The target is fatty acid-binding protein 9-like from Branchiostoma: MSIADHNGTWKQISAENFLPLLDVIGVSDEVRGRFKANDAALVTSVAVEGDTVTWTTGTQTGITISKNTYNWGQEFEEASLDGKRRMTVHTYEGGSKILTVIPNFDGQGTPMNMTREVVDGKKVVIISFKGITANLIYEKV

The starting design is a 68-residue minibinder: MSEVRKYFTEEERRRVRERLYDQYGFAKVMALQDGGLPADEDPDETFERFLDDLLDEELRIILARRQQ

A model of the two together, with the target as the first chain:
């Protein structure tokens, strides 16, 4: 198992506890209502050279939505599609497992934690914030 | 190309664009991937360009299906 296991086209098959997570994040009812189940598949392209990671997300037809470059274990600033700028650290935990910490997700000192791992052909994403833990499962298509 | 847009009304294009926004809303992108952008990018401009590209792609698919 390796970070390269994240490469591929992934479609969400479950999203346990995600709406409660959005509630504690504080998204508006309008935004929350827009995140109904959808079947869009997203393509992950990850490249690692030494400790440097380039992570790209896009569509199957090659339209890129995000691309970022960072180093394992190094806190860095990034822009988010929600319009905010946050300090983030990604840590390689071995195999395909990545730990992500956003130490001050809400601007009030509350962290968000995430793990991402590919297990048995499924991508498992676990997100924790303010005592809510969401479990998102993706299958390779 | 953007020429596909001429086969659709402004209202049709707007409805498709809103549906695409729902499919690719930033919260799902954040939860799925490292949905971040370089700190010097404007996220609103980046997302709007992404939606415009998606719109053109989706309109081409819809048009092709109408011709089948």
């Amino acid at each position: 198992m390796s970070i390269a296991d994240h490469n591929g086209t992934w479609k969400q098959i479950s999203a346990e506890n995600f709406l409660p997570l959005l509630d504690v994040i504080g998204v508006s009812d309008e935004v929350r209502g827009r995140f109904k189940a959808n079947d869009a598949a997203l393509v992950t392209s990850v490249a690692v050279e030494g400790d440097t990671v380039t992570w790209t997300t896009g569509t199957q037809t090659g339209i890129t939505i995000s691309k970022n470059t960072y180093n394992w274990g190094q806190e860095f600033e990034e822009a988010s599609l929600d319009g905010k700028r946050r300090m983030t650290v990604h840590t390689y935990e071995g195999g395909s497992k990545i730990l992500t910490v956003i130490p001050n997700f809400d601007g009030q000192g509350t962290p968000m934690n995430m793990t991402r791992e590919v297990v048995d052909g499924k991508k498992v994403v676990i997100i924790s914030f303010k005592g809510i833990t969401a479990n998102l499962i993706y299958e390779k298509v | 190309m953007s020429e596909v847009r001429k086969y659709f009304t402004e209202e049709e294009r707007r409805r498709v664009r809103e549906r695409l926004y729902d499919q690719y809303g930033f919260a799902k992108v954040m939860a799925l991937q490292d949905g971040g952008l370089p700190a010097d990018e404007d996220p609103d401009e980046t997302f709007e360009r992404f939606l415009d590209d998606l719109l053109d792609e989706e309109l081409r698919i819809i048009l092709a299906r109408r011709q089948q």

Nothing here is assayed; the structures and all effects on binding are a model's predictions.

The site mixes hydrophobic side chains, including target Phe18, Leu42 and Leu81, with basic ones such as Arg34 and Arg116. Binder helix 2 sits among these. The loop after it runs beside the target strand around Ala79, and helix 3 lies against target Ile63 and Ile65. Mutations are made in the binder, and each variant is compared with the parent sequence, the best design up to that point.

## Variant 1: Pro38

Leucine goes in place of Pro38, a loop residue that grazes target Lys67, Asn68, Ala79 and Arg85. The substitution is predicted to reduce affinity sharply. The binder no longer settles into a reliable pose. With so little direct contact, proline probably matters because its ring restrains the loop backbone.

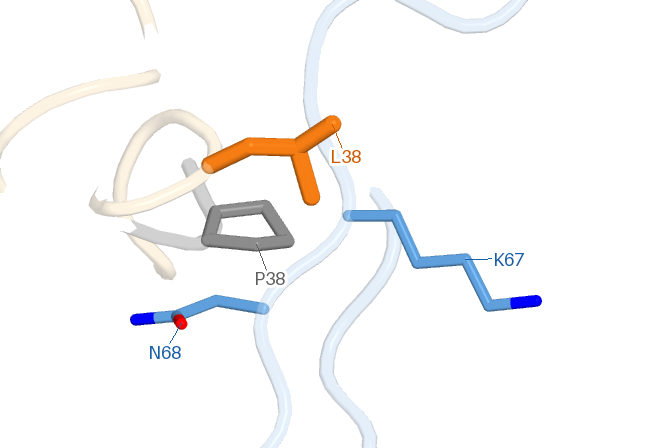
Leucine in place of Pro38 near target Lys67 and Asn68, with the old side chain gray, the new one orange and target residues blue. Here and below, any dashes link polar atoms that lie close in one sampled model; the text follows the consensus of the predictions, so the two can differ.

## Variant 2: Pro43

Glutamine goes in place of Pro43, in helix 3, which rests on target Ala79, Ser80 and Gly83. Carrying it, the binder is expected to be much weaker than the parent sequence. Its placement becomes uncertain. A flexible polar chain may be a poor substitute for a compact, rigid ring.

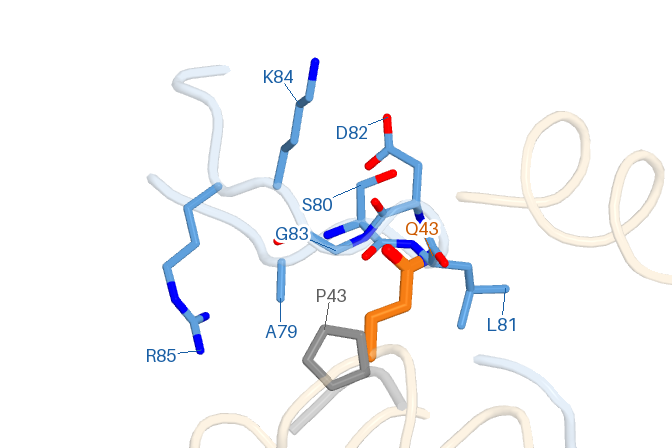
Glutamine in place of Pro43, beside target residues Ala79 through Arg85.

## Variant 3: Leu32

Today's mutation is glutamine in place of Leu32, a helix 2 residue lying against target Leu42 and Tyr138. Predicted call: essentially no effect on binding. The glutamine meets target Ser80 instead, which suggests that leucine's hydrophobic contacts contribute little. The parent sequence keeps leucine.

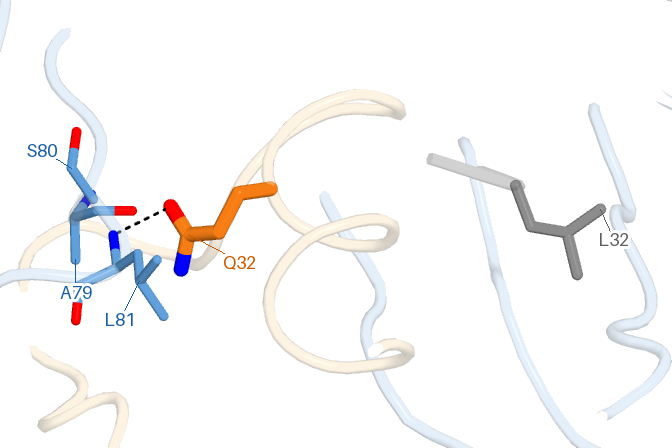
Glutamine in place of Leu32, with target Ala79, Ser80 and Leu81.

## Variant 4: Pro43

Histidine in place of Pro43 again alters the contact with target Ala79, Ser80 and Gly83. The substitution greatly reduces computed affinity, and no dependable complex emerges. Since an amide and an aromatic ring fare alike, the likely cause is the loss of proline's small size or backbone constraint.

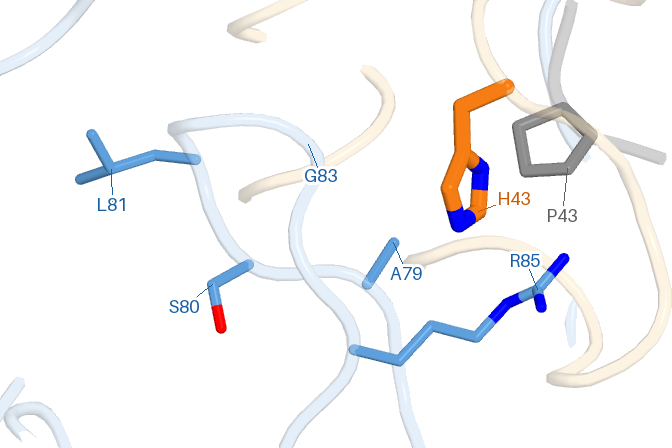
Histidine in place of Pro43, with target Ala79, Ser80, Gly83 and Arg85.

## Variant 5: Leu32

Phenylalanine goes in place of Leu32, whose partners are target Leu42 and Tyr138. With this mutation, the binder is predicted to be stronger than the parent sequence.

The pose shifts, and the ring sits among target Phe18, Ile25, Phe105, Met112 and Ile127. Binder Lys28, Val29 and Met30 gain contacts with target Leu81, Val31 and Phe18, respectively, while binder Asp34 leaves target Trp55. A large aromatic group plausibly fills this hydrophobic space better than leucine or glutamine. Phe32 is carried forward.

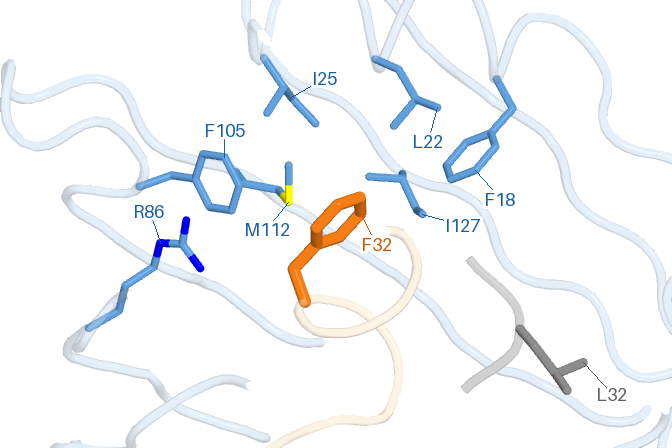
Phenylalanine in place of Leu32, with target Phe18, Ile25, Phe105, Met112 and Ile127.

## Variant 6: Leu37

Next is alanine in place of Leu37. This loop leucine contacts target Ser66, Ala79 and Leu81, and its backbone hydrogen-bonds to target Asn68 and the Ala79 backbone. Predicted call: much weaker binding. The model cannot place the binder with confidence. Alanine could make the same backbone bonds, so side-chain bulk is probably needed to seat the loop.

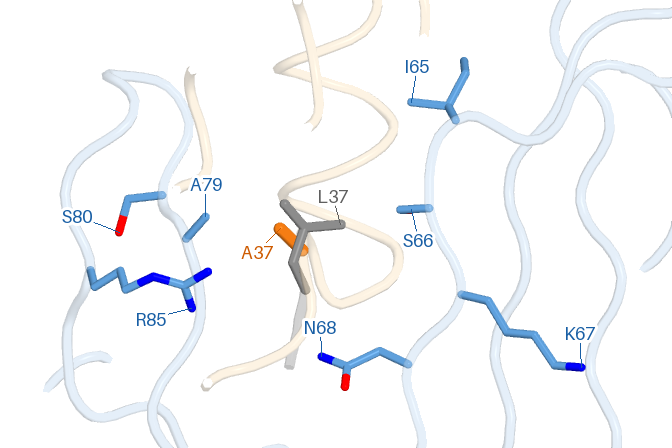
Alanine in place of Leu37, with target Ile65, Ser66, Asn68 and Ala79.

## Variant 7: Gly25 and Glu57

This variant has arginine in place of both Gly25 and Glu57. Gly25, in helix 2, has no steady partner; Glu57, in helix 3, hydrogen-bonds to target Thr61 and touches Ile63. The paired substitutions reduce predicted affinity.

In a shifted pose, binder Arg57 only skims target Gln60 and Thr61. Binder Arg25 and Lys28 lie close to target Arg34, which loses its salt bridge to binder Asp22. Crowded positive charge and the lost hydrogen bond are both plausible costs, but neither mutation is tested alone.

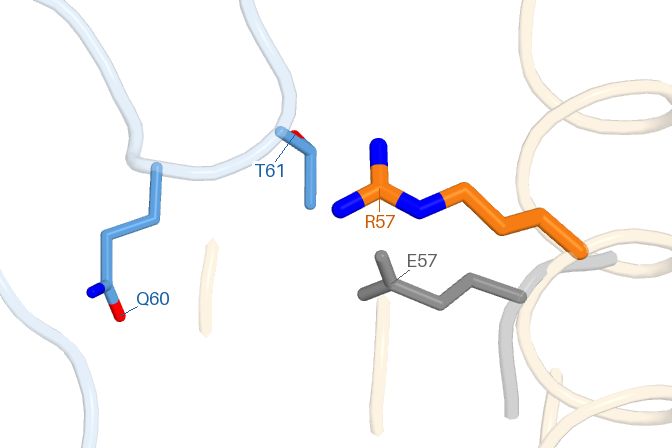
Arginine in place of Glu57, with target Gln60 and Thr61.

## Variant 8: Asp34

Glycine goes in place of Asp34, in helix 2, which forms salt bridges with target Arg116 and Lys123 and backbone hydrogen bonds to Thr57 and Ser66. Carrying it, the design is expected to bind about as well as the parent sequence.

Glycine makes only faint contact with target Trp55, Met114 and Arg116. Perhaps the salt bridges barely repay the cost of taking aspartate out of water, or new contacts, such as binder Phe32 with target Leu22, compensate. The mutation is not kept.

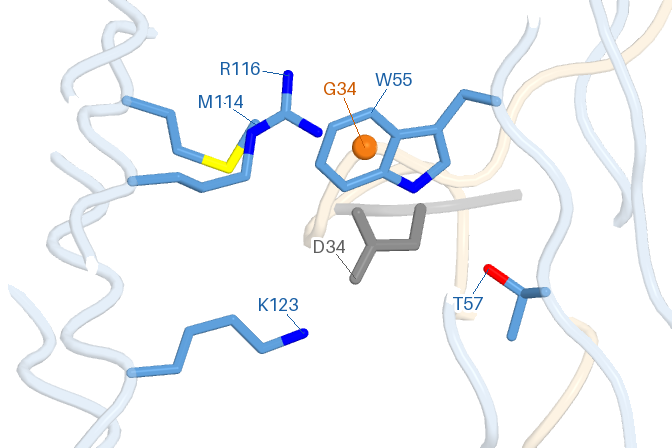
Glycine in place of Asp34, with target Trp55, Met114, Arg116 and Lys123.

## Variant 9: Ala39

Today it is lysine in place of Ala39, a loop residue that touches target Glu77 and hydrogen-bonds through its backbone to Arg85. Predicted call: reduces binding. Lysine keeps both interactions, so the local contacts do not explain the result. Farther away, binder Met30 gains contacts, but the salt bridge from binder Asp22 to target Arg34 disappears, which may contribute.

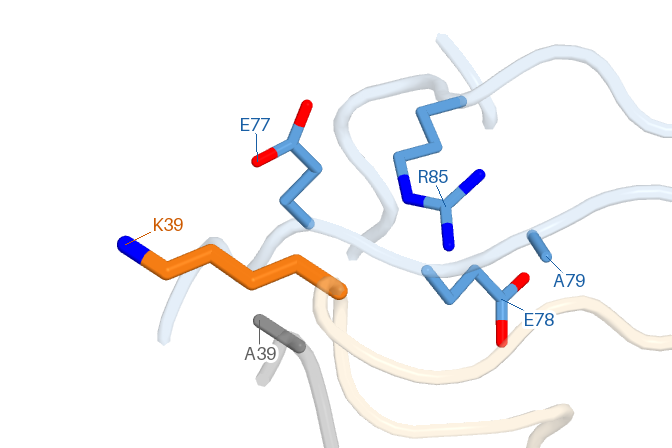
Lysine in place of Ala39, with target Glu77, Glu78, Ala79 and Arg85.

## Variant 10: Ala39

Glutamate goes in place of Ala39, beside the same target Glu77 and Arg85. The substitution severely reduces modelled affinity and leaves the pose unresolved. Repulsion from target Glu77 and Glu78 may add to the penalty, but since lysine also loses, the position seems to prefer a small residue to either charge.

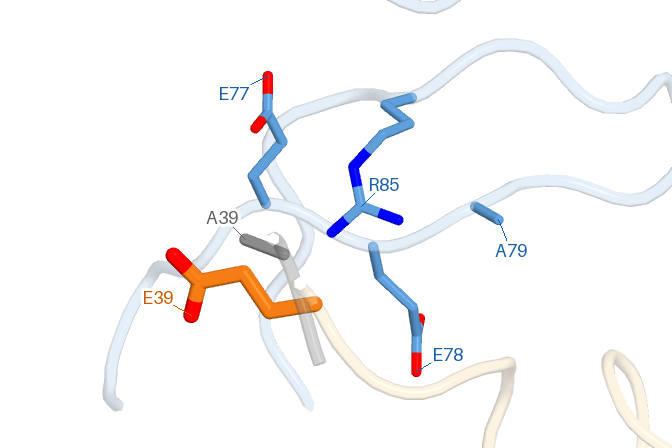
Glutamate in place of Ala39, with target Glu77, Glu78, Ala79 and Arg85.

## Variant 11: Pro38

Isoleucine goes in place of Pro38, which now rests against target Asn68. Carrying it, the binder is predicted to be far weaker than the parent sequence. No trustworthy arrangement is found. Both leucine and isoleucine supply hydrophobic bulk, so the missing ingredient is likely proline's geometry.

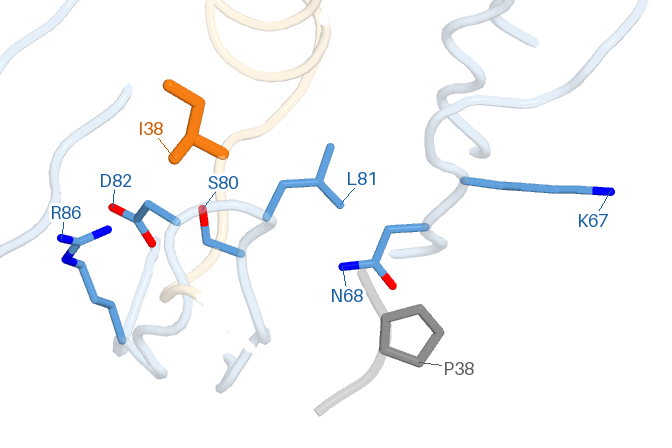
Isoleucine in place of Pro38, with target Lys67, Asn68, Ser80 and Leu81.

## Variant 12: Leu54

Next comes phenylalanine in place of Leu54, a helix 3 residue in light contact with target Thr59 and Ile63. Predicted call: greatly reduces binding. There is no reliable pose to inspect. The ring may be too bulky for this face of the helix, though that is conjecture.

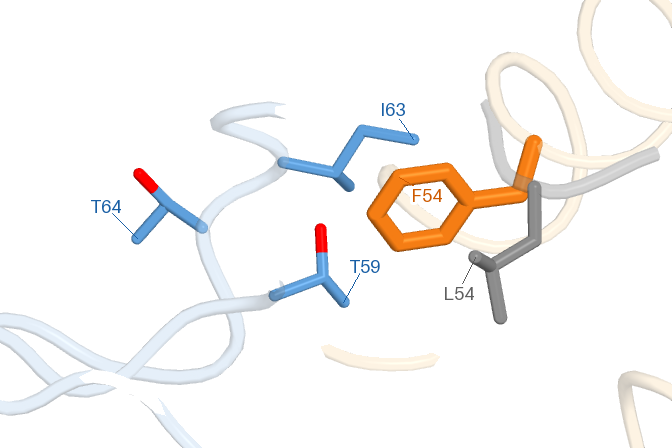
Phenylalanine in place of Leu54, with target Thr59, Ile63 and Thr64.

## Variant 13: Asp34

Glutamate in place of Asp34 lengthens the acid that pairs with target Arg116 and Lys123. The substitution is predicted to enhance affinity.

Glutamate keeps both salt bridges, lies against target Thr44 and Tyr138, and hydrogen-bonds to that tyrosine, although the backbone bonds to target Thr57 and Ser66 go. Since glycine is neutral here, the gain probably comes from the extra reach more than from charge alone. Glu34 joins Phe32 in the parent sequence.

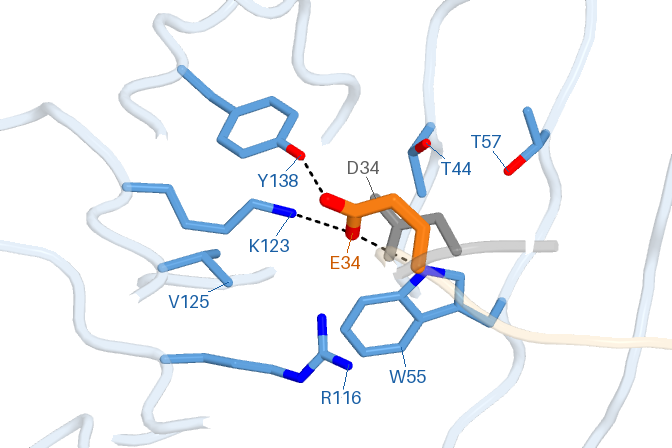
Glutamate in place of Asp34, with target Thr44, Arg116, Lys123 and Tyr138.

## Variant 14: Gln33 and Leu37

Leucine goes in place of Gln33, and phenylalanine in place of Leu37. Gln33, in helix 2, touches target Phe18 and Leu136 and hydrogen-bonds to Tyr138; Leu37 sits on target Ser66, Ala79 and Leu81. Carrying both, the binder is expected to be stronger than the parent sequence.

Leu33 gives up the tyrosine bond, contacts target Phe18 and Ile127, and keeps a backbone bond to Arg116. Phe37 lies on target Ile65 and Ser66 and retains the backbone pairing with Ala79. Better hydrophobic fit is a reasonable explanation, but the credit cannot be divided. Both mutations are carried forward.

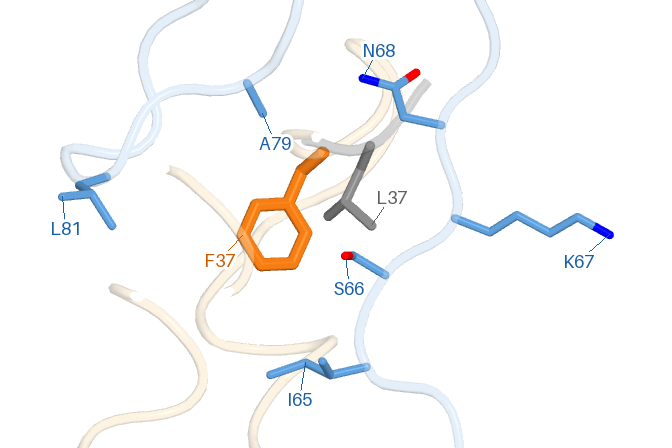
Phenylalanine in place of Leu37, with target Ile65, Ser66, Ala79 and Leu81.

## Variant 15: Gln23 and Asp40

Today's pair is lysine in place of Gln23 and glycine in place of Asp40. Gln23, in helix 2, brushes target Ala41, while Asp40, in the loop, has no lasting contact. Predicted call: binding is about unchanged. Lys23 settles against target Ala41, and Gly40 just reaches target Arg85. Both positions appear peripheral, and neither mutation is kept.

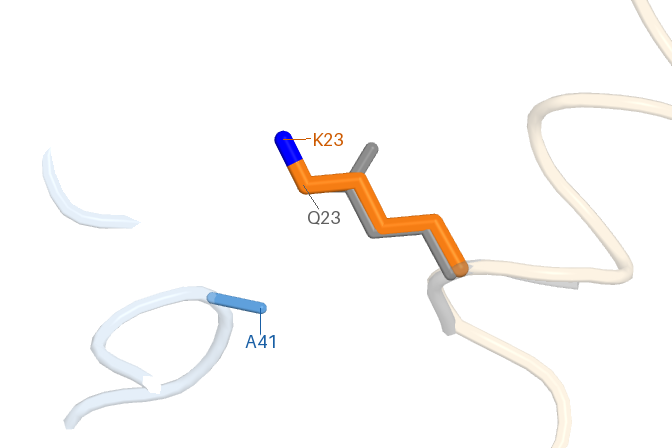
Lysine in place of Gln23, with target Ala41.

## Variant 16: Asp40

Glycine now goes in place of the unengaged Asp40 on its own. The substitution is neutral with respect to computed affinity. Gly40 again grazes target Arg85, and binder Leu33 picks up target Met112. The aspartate side chain seems dispensable, and the parent sequence stands.

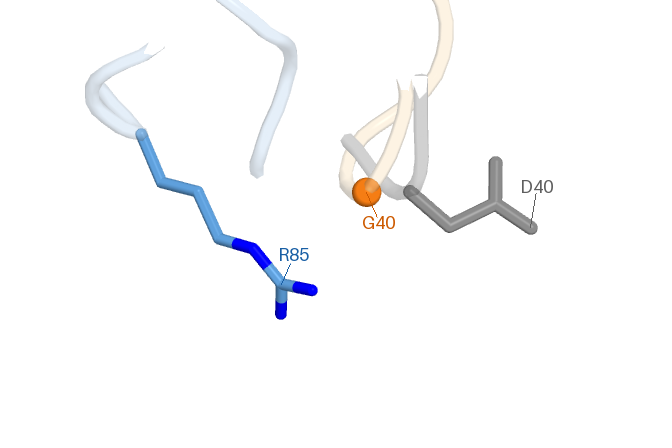
Glycine in place of Asp40, with target Arg85.

## Variant 17: Ala27 and Lys28

Glutamate goes in place of Ala27, and tyrosine in place of Lys28. These helix 2 neighbors contact target Leu42 and Leu81, respectively. Carrying the pair, the binder is predicted to be much weaker than the parent sequence.

Glu27 meets target Ala40, Ala41 and Leu42 and hydrogen-bonds to the Ala41 backbone, while Tyr28 reaches target Ile65. However, binder Val29 and Met30 lose target Val27 and Leu42, and binder Leu33 loses its backbone bond to target Arg116. One or both larger side chains may disturb how the helix sits.

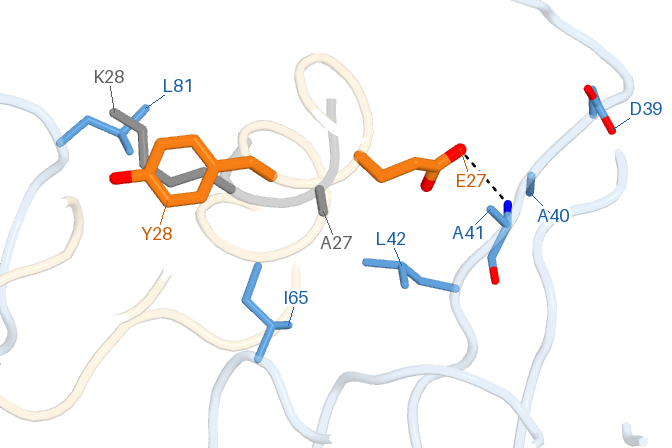
Glutamate in place of Ala27 and tyrosine in place of Lys28, with target Ala40, Ala41, Leu42, Ile65 and Leu81.

## The resulting design

The best design overall is variant 14, with Phe32, Leu33, Glu34 and Phe37: MSEVRKYFTEEERRRVRERLYDQYGFAKVMAFLEGGFPADEDPDETFERFLDDLLDEELRIILARRQQ

It is predicted to bind far better than the starting design, with a confidently modelled interface.

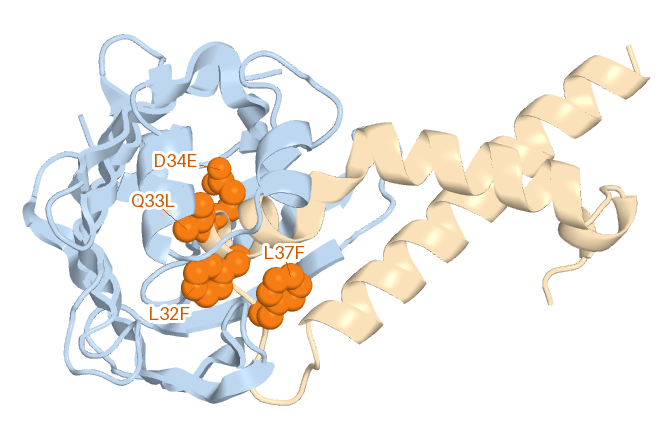
The final complex, with the target pale blue, the binder pale orange and side chains that differ from the start as orange spheres.

## What this target wants

The predictions favor a helix 2 that presents hydrophobic side chains to target Phe18, Leu81, Phe105 and Ile127. Phenylalanine at binder position 32 helps on its own, as does glutamate at 34, an acid long enough to reach target Tyr138 while pairing with Lys123. Binder Leu33 and Phe37 are supported only as a pair.

In and beside the binder's loop, the predictions favor a bulky hydrophobic residue at 37, backbone-paired with target Ala79, along with prolines at 38 and 43 and a small residue at 39. The final model also retains binder Asp22 paired with target Arg34, and binder Phe50, Leu54 and Glu57 against target Ile63. Binder positions 23 and 40 tolerate the changes tried.

The predictions argue against replacing either proline, trimming position 37 to alanine, or putting a long charged residue at 39 or phenylalanine at 54. They also disfavor arginines at 25 and 57 together, and glutamate at 27 with tyrosine at 28, where new local contacts come with the loss of others along the helix.